# Shaping a nanobody against a molybdopterin synthase sulfur carrier

The target was the sulfur carrier subunit of molybdopterin synthase from an Acidobacteriota bacterium, a small protein that delivers sulfur during molybdenum cofactor synthesis.

Target sequence: MGPARRWPAAGRLRQGRGGGQGAGQGALKLTFRIPGPLLSFTGGRTVVDAEAEASTVAEALDQLWRLYPGLRDRVLTEQGQVRPHVNVFVGPDSIRDTGGLSTPLEGRVEIAIIPAVSGGVAPGRDG

The binder was a nanobody of 113 residues, numbered sequentially along its chain.

Starting sequence: QVQLQESGGGLVQAGGSLRLSCAASGNTSSLELMGWYRQAPGKEREFVAAIYRDGFTLYADSVKGRFTISRDNAKNTVYLQMNSLKPEDTAVYYCASIDDGYWGQGTQVTVSS

Predicted starting complex, target first:
């Protein structure tokens, strides 16, 4: 059983970090790509199109949480950070390399949520 | 039940190229998101690249511009073209059906200086 099928249980949604600056110009067109383990939270939708006033990844994801509240705990920790076993991409770029949840956005944005694999040095077993 | 079989690994000098292949067999009707991960000794397995059935691709920053993922849906095969290889690319490379959580056995890539 690989880590990609196992999506860790999440804590409660305690911090709605919705708050980037509200200084954005009109709405961004957002496309979210949802991985298989999370499709039960979107009713089976692998692609979710939305529009939101957002200037950062955090603000864009706030729109996703409004549409599908169950997703937030699966992607973010209770502290509002992306879980270590989750990758978030803006287009082709992992946000780990572009500023995390503060990654700036403009124009049309595709945001993909991908399971990361944590294994390696831990004494546990994969598969 | 999906079985994934990697091939194409080996020893190559820095600056060289390798092409990995991953053939999927079994119940392949649901291979929406396929990809590659890698694990160097003593390190966590890390994401390398992924490709959706519709061809949309994702890359880790450390490989962007050097690696290209592609797929042939008719053959249920995913490829990783690795160019400009560096010693830090040395790892076991694992093919994954990311949505389904299936993994291959891995193929060793060793890049010598």
């Amino acid at each position: 059983m690989g880590p990609a099928r196992r999506w860790p249980a999440a804590g409660r949604l305690r911090q709605g970090r919705g708050g980037g600056q509200g200084a954005g110009q009109g709405a961004l067109k957002l496309t979210f790509r949802i991985p298989g383990p999370l499709l039960s939270f979107t009713g089976g939708r692998t692609v979710v199109d939305a529009e939101a006033e957002a200037s950062t990844v955090a603000e864009a994801l706030d729109q996703l949480w409004r549409l599908y509240p169950g997703l937030r705990d699966r992607v973010l920790t209770e502290q509002g950070q992306v879980r270590p076993h989750v990758n978030v991409f803006v287009g082709p770029d992992s946000i780990r390399d572009t500023g995390g949840l503060s990654t700036p956005l403009e124009g049309r944005v595709e945001i993909a949520i991908i399971p990361a694999v944590s294994g390696g040095v831990a004494p546990g077993r994969d598969g | 039940q999906v079985q994934l079989q990697e091939s194409g690994g080996g020893l190559v000098q820095a600056g060289g190229s390798l092409r990995l292949s991953c053939a999927a067999s079994g119940n392949t009707s649901s291979l929406e998101l396929m990809g590659w991960y890698r694990q160097a000794p003593g390190k966590e397995r890390e994401f390398v690249a992924a490709i959706y059935r519709d061809g949309f691709t994702l890359y880790a920053d450390s490989v962007k511009g050097r690696f290209t993922i592609s797929r042939d849906n008719a053959k249920n095969t995913v490829y990783l073209q690795m160019n400009s290889l560096k010693p830090e690319d040395t790892a076991v490379y694992y093919c994954a059906s990311i949505d389904d959580g299936y993994w291959g056995q891995g193929t060793q890539v060793t890049v010598s200086s």

The site centered on the target's strands, where hydrophobic F89, A112 and I114 lay near charged R33 and E110. Around them were the target's helical G36 and P37, its loop at G91 to D93, and its stretch from P115 to S118. All structures and binding effects described here came from computational prediction, not laboratory measurement.

At the start, binder framework residue F47 rested on target F89 and I114, and binder Y37 hydrogen-bonded to the backbone of target P115. The binder's CDR2 loop covered the strands, while CDR3 reached target G36. Each candidate was made from the running best and compared with it.

## CDR2 on the strands, CDR3 near the helix

In this model, Y52->G with L58->V appeared to leave the binder no better or worse at binding the target. Glycine gave up the contact with target R33, and the shorter valine kept target F89 but lost A112 and I114. The pose shifted and binder F56 reached target A112, which may have compensated. The starting design remained the running best.

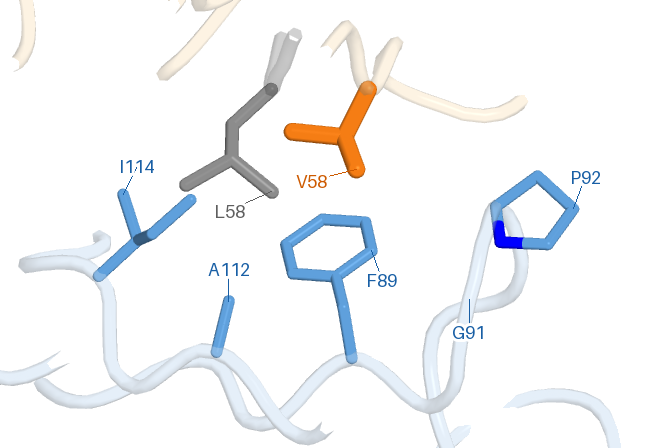
L58->V is shown with the old side chain in gray, the new one in orange, and target F89, G91, P92, A112 and I114 in blue. Each close-up shows one of several predicted models, with close polar atoms joined by dashes; the text follows the consensus of the predictions, so the two can differ.

With D100->Q and G101->D, the candidate was predicted to rank above the running best. Neither new CDR3 residue held a steady target contact, but the binder settled differently: its Y37 packed against target P115 instead of V117, and its D99 made a backbone-to-backbone hydrogen bond with target G36. Binder D54 and F56 lost touch with target R33. The benefit was probably indirect, and both changes were kept.

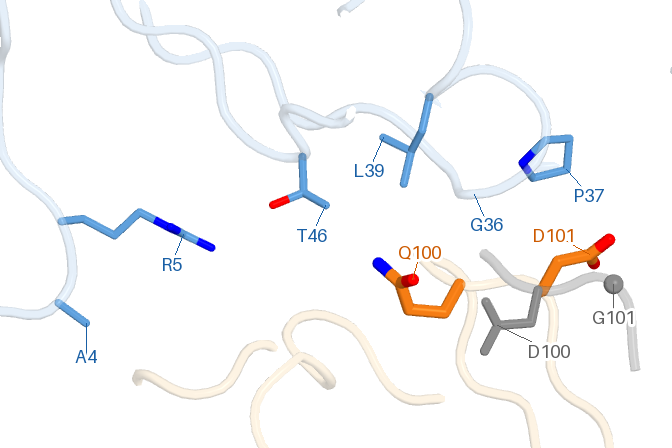
D100->Q and G101->D are shown with target residues including G36, P37, L39 and T46.

The prediction flagged Y52->D with Y59->V as a possible affinity loss. Binder position 52 left target R33 for W7, while position 59 still only grazed target F89. The pose moved, removing the backbone bond from binder D99 to target G36 and the salt bridge from binder K64 to target D93. Placing an acid near an arginine had not produced an ion pair, and both changes were dropped.

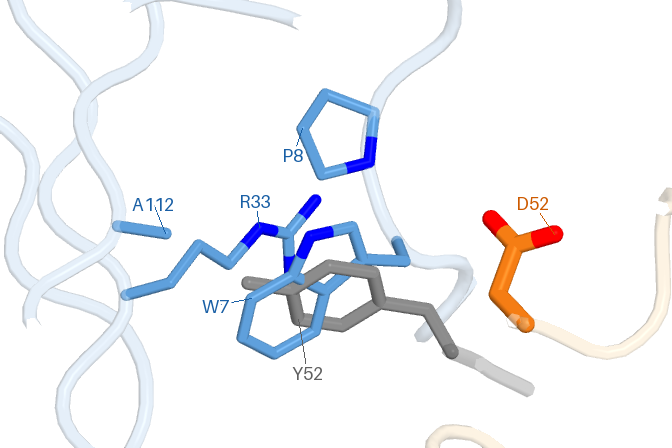
Y52->D is shown with target W7, P8, R33 and A112.

Carrying Y52->M and F56->L, the modelled complex appeared far more stable than the running best. Methionine stayed against target R33, and leucine touched target P92 as well as G91. Binder E44 gained a salt bridge to target R125, although binder K64 lost its own to target D93. Aliphatic side chains may have fitted this surface better than two rigid rings, but neither change was tested alone. The candidate became the running best.

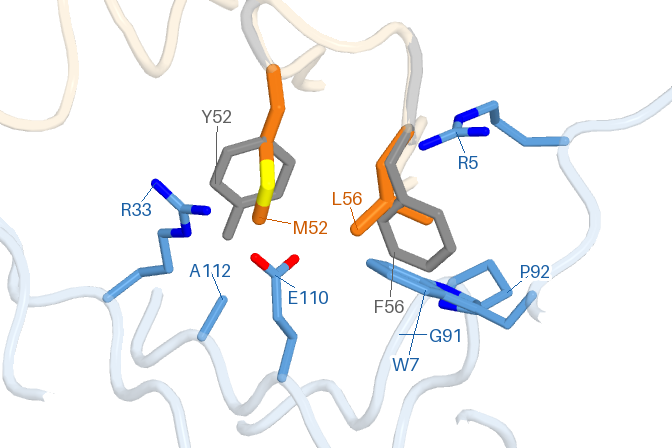
Y52->M and F56->L are shown near target R33, G91, P92 and E110, with the old binder laid onto the new pose.

## The CDR2 rim

With D54->Y and T57->V, recognition of the target was expected to deteriorate sharply. Tyrosine removed an acid from beside target E110 but found no steady contact, and valine, like threonine, only brushed target P92. Binder E32 lost its salt bridge to target R33, which may have outweighed any relief of charge repulsion. Neither change was kept.

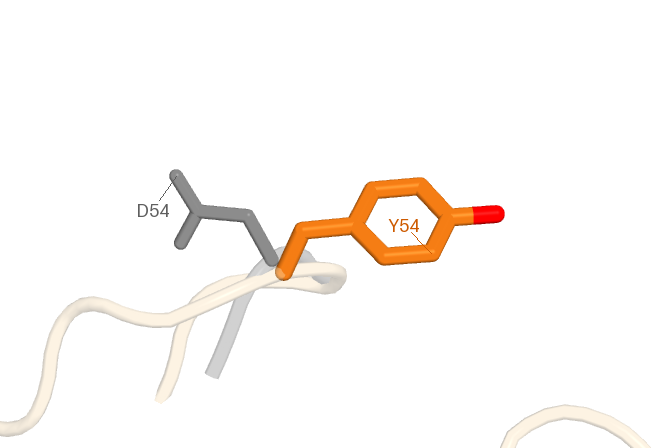
D54->Y is shown with the old binder laid onto the new pose and no target residue close enough to draw.

In this model, T57->G alone appeared to leave the binder better at binding the target. The position still scarcely reached target P92, yet binder L33 gained contact with target I114, and binder Y37 with target P115. Glycine allows backbone angles that other residues resist, so it may have let the binder seat more closely. It was carried forward.

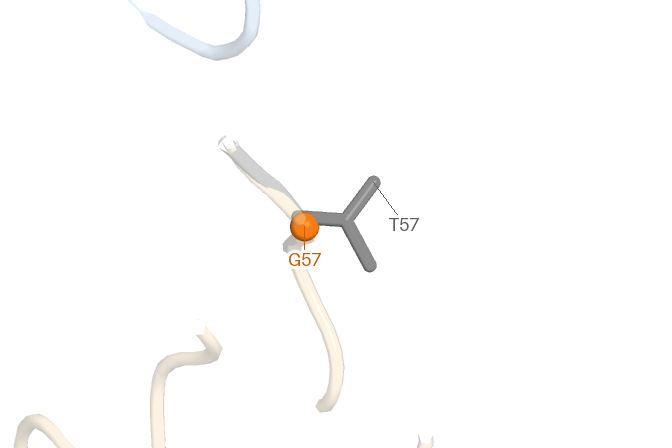
T57->G is shown with no target residue near enough to draw.

## CDR3 and the hydrophobic center

With G57->S and D99->T, the candidate was predicted to rank far below the running best. Serine added nothing at target P92, and threonine kept the contact with target T46 but lost the backbone bond to target G36. Lost flexibility or a disturbed CDR3 backbone could have been responsible. Both changes were discarded.

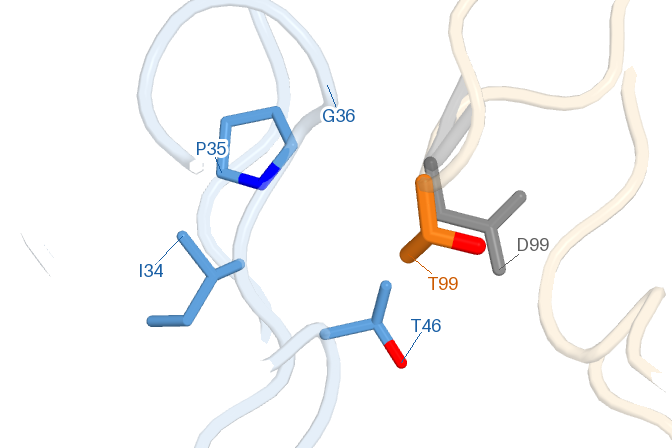
D99->T is shown with target I34, P35, G36 and T46.

The prediction flagged L58->M with D99->F as a possible large affinity loss. Methionine held target F89 and I114 but let go of P92. Phenylalanine spread across target I34, P35 and T46, while the backbone bond to target G36 disappeared. Broader packing in CDR3 had not made a better candidate, and the running best stood.

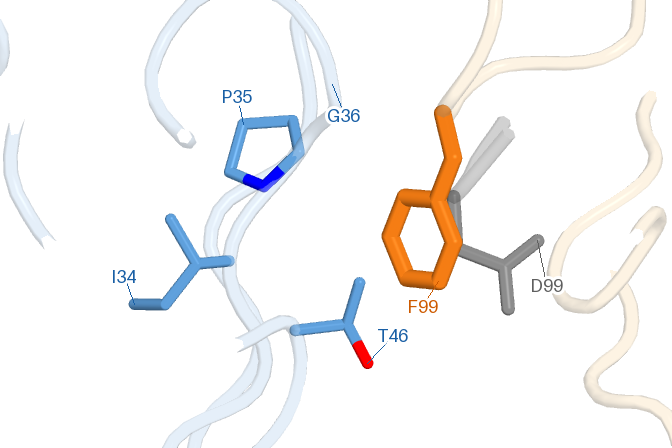
D99->F is shown beside target I34, P35, G36 and T46.

Carrying Y59->H and I98->V, the modelled complex appeared far less stable than the running best. Histidine grazed target F89 as tyrosine had, and valine preserved the backbone bond from binder position 98 to target G36. Binder Y37 lost contact with target V117, but the contacts did little to explain so large a drop. The pair was set aside.

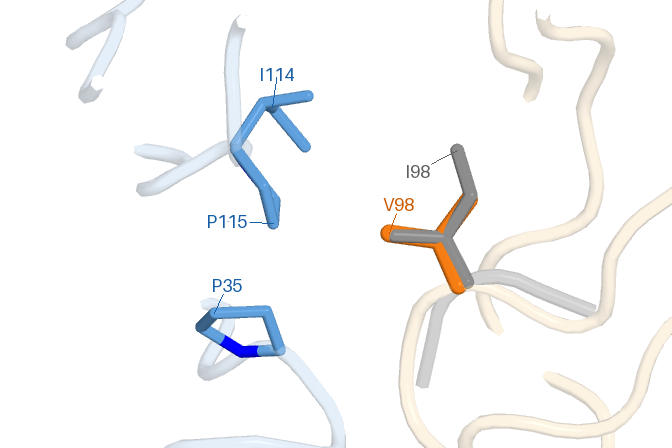
I98->V is shown with target P35, I114 and P115.

With L58->F alone, recognition of the target was expected to deteriorate greatly. The ring kept target F89 and I114 and exchanged P92 for A112. The pose shifted, separating binder L56 from target G91 and binder E44 from target V117. Although hydrophobic, phenylalanine was probably too bulky or rigid for this spot, and leucine stayed.

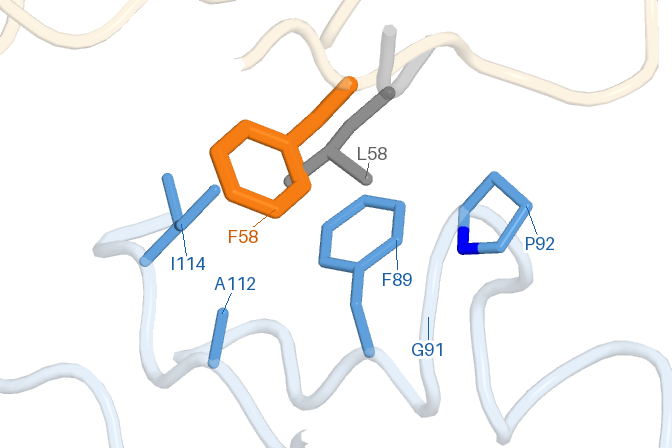
L58->F is shown with target F89, G91, P92, A112 and I114.

## The flanks of the site

In this model, M52->Y with D101->G appeared to leave the binder far worse at binding the target. Both restored starting residues. Tyrosine still lay against target R33, but glycine lost the contacts that binder D101 had by then formed with target G36 and P37. Binder L58 also lost target I114. The result suggested that at least one of the replaced residues mattered, and both were retained.

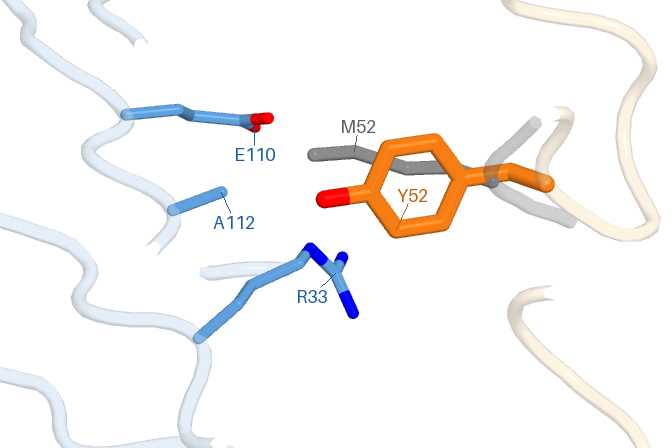
M52->Y is shown with target R33, E110 and A112.

With L31->M in CDR1, the candidate was predicted to rank alongside the running best. Neither side chain touched the target steadily, so this conservative exchange presumably had little to act on. Leucine remained.

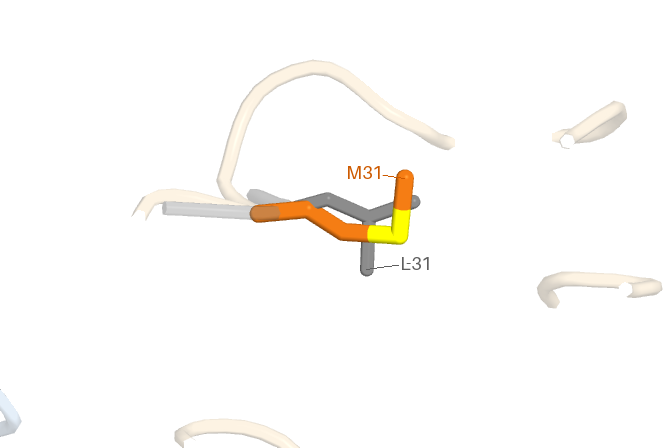
L31->M is shown with no target residue within drawing range.

## The strand face and its borders

The prediction flagged L58->M with Y59->F as a possible affinity gain. Methionine covered target F89, P92 and I114 just as leucine had, and phenylalanine, lacking only tyrosine's hydroxyl, still skimmed target F89. Binder D54 no longer sat close to target E110, perhaps easing repulsion, although that separation had also occurred in poorer candidates. The contacts therefore gave no clear explanation. Both changes entered the running best.

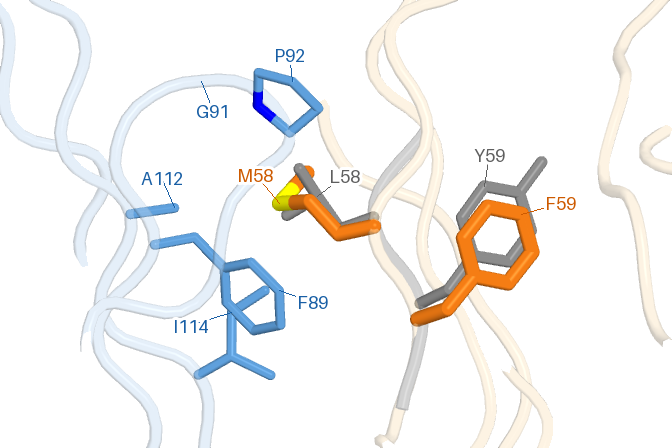
L58->M and Y59->F are shown with target F89, G91, P92, A112 and I114.

Carrying M52->Q and L56->S, the modelled complex appeared less stable than the running best. Glutamine kept the packing against target R33 and added a hydrogen bond to it, but serine lost target G91 and P92. The new polar bond probably did not repay the missing nonpolar contact, and neither change was adopted.

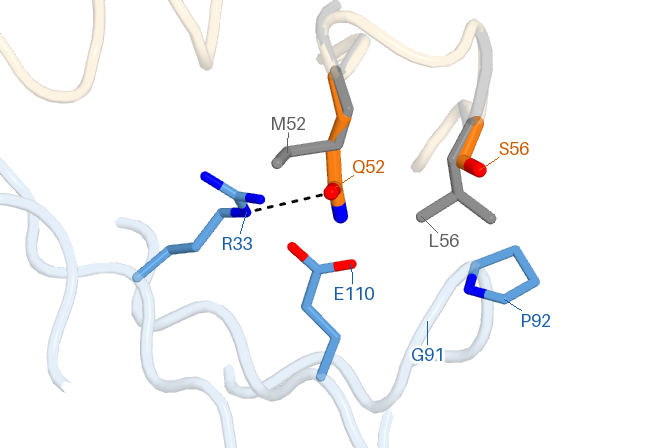
M52->Q and L56->S are shown with target R33, G91, P92 and E110.

With I98->M and D99->L, recognition of the target was expected to deteriorate steeply. Methionine kept the backbone bond to target G36 and added contact with target I114, while leucine touched target T46 as aspartate had. These contacts did not account for the loss, and the running best was unchanged.

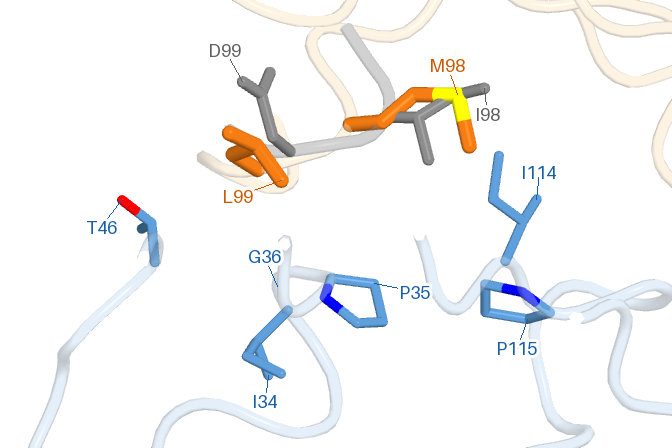
I98->M and D99->L are shown with target I34, P35, G36, T46, I114 and P115.

In this model, M52->N with D101->S appeared to leave the binder no better or worse at binding the target. Asparagine traded packing against target R33 for a hydrogen bond to target E110. Serine made only glancing contact with target G36 and P37, and binder M58 lost target P92 and I114. The new bond may have balanced these losses, but the changes were not kept.

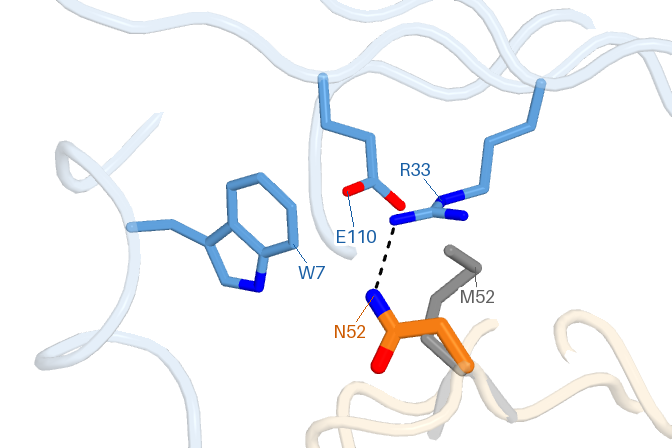
M52->N is shown near target W7, R33 and E110, with the old binder laid onto the new pose.

## The assembled interface

The best design overall carried Y52->M, F56->L, T57->G, L58->M, Y59->F, D100->Q and G101->D. It was predicted to bind far better than the starting design, and its interface was modelled with confidence.

Final sequence: QVQLQESGGGLVQAGGSLRLSCAASGNTSSLELMGWYRQAPGKEREFVAAIMRDGLGMFADSVKGRFTISRDNAKNTVYLQMNSLKPEDTAVYYCASIDQDYWGQGTQVTVSS

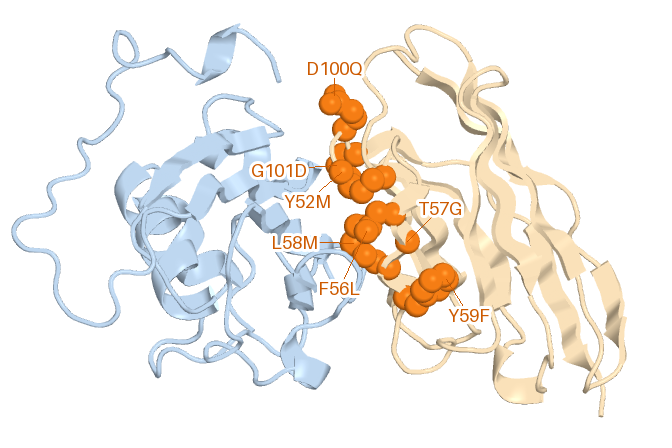
The whole final complex is shown with the target in pale blue, the binder in pale orange, and side chains that differ from the start as orange spheres.

The predictions favored a binder that used its framework as well as its loops. Binder Y37, R45, F47 and W103 lined target P115 to S118, partly through backbone hydrogen bonds. Binder E32, E44 and K64 formed salt bridges with target R33, R125 and D97, respectively. None of these binder positions was varied, so their importance was inferred from contacts alone.

In CDR2, the predictions favored aliphatic side chains: methionine at 52 against target R33, leucine at 56 on target G91 and P92, and leucine or methionine at 58 over target F89 and I114. Binder position 52 seemed fairly tolerant, since glycine and asparagine each appeared in a neutral pair. Single changes gave the firmest evidence, for glycine at 57 and against phenylalanine at 58. At binder position 59, the favored designs held tyrosine or phenylalanine.

In CDR3, the predictions favored binder I98 with its backbone bonded to target G36, binder D99 against target T46, and binder D101 on target G36 and P37. Every candidate that replaced binder I98 or D99 fared far worse, although each carried two changes. With the same caution, the predictions argued against serine at binder position 56, and against adding hydrophobic bulk simply to touch more of the target.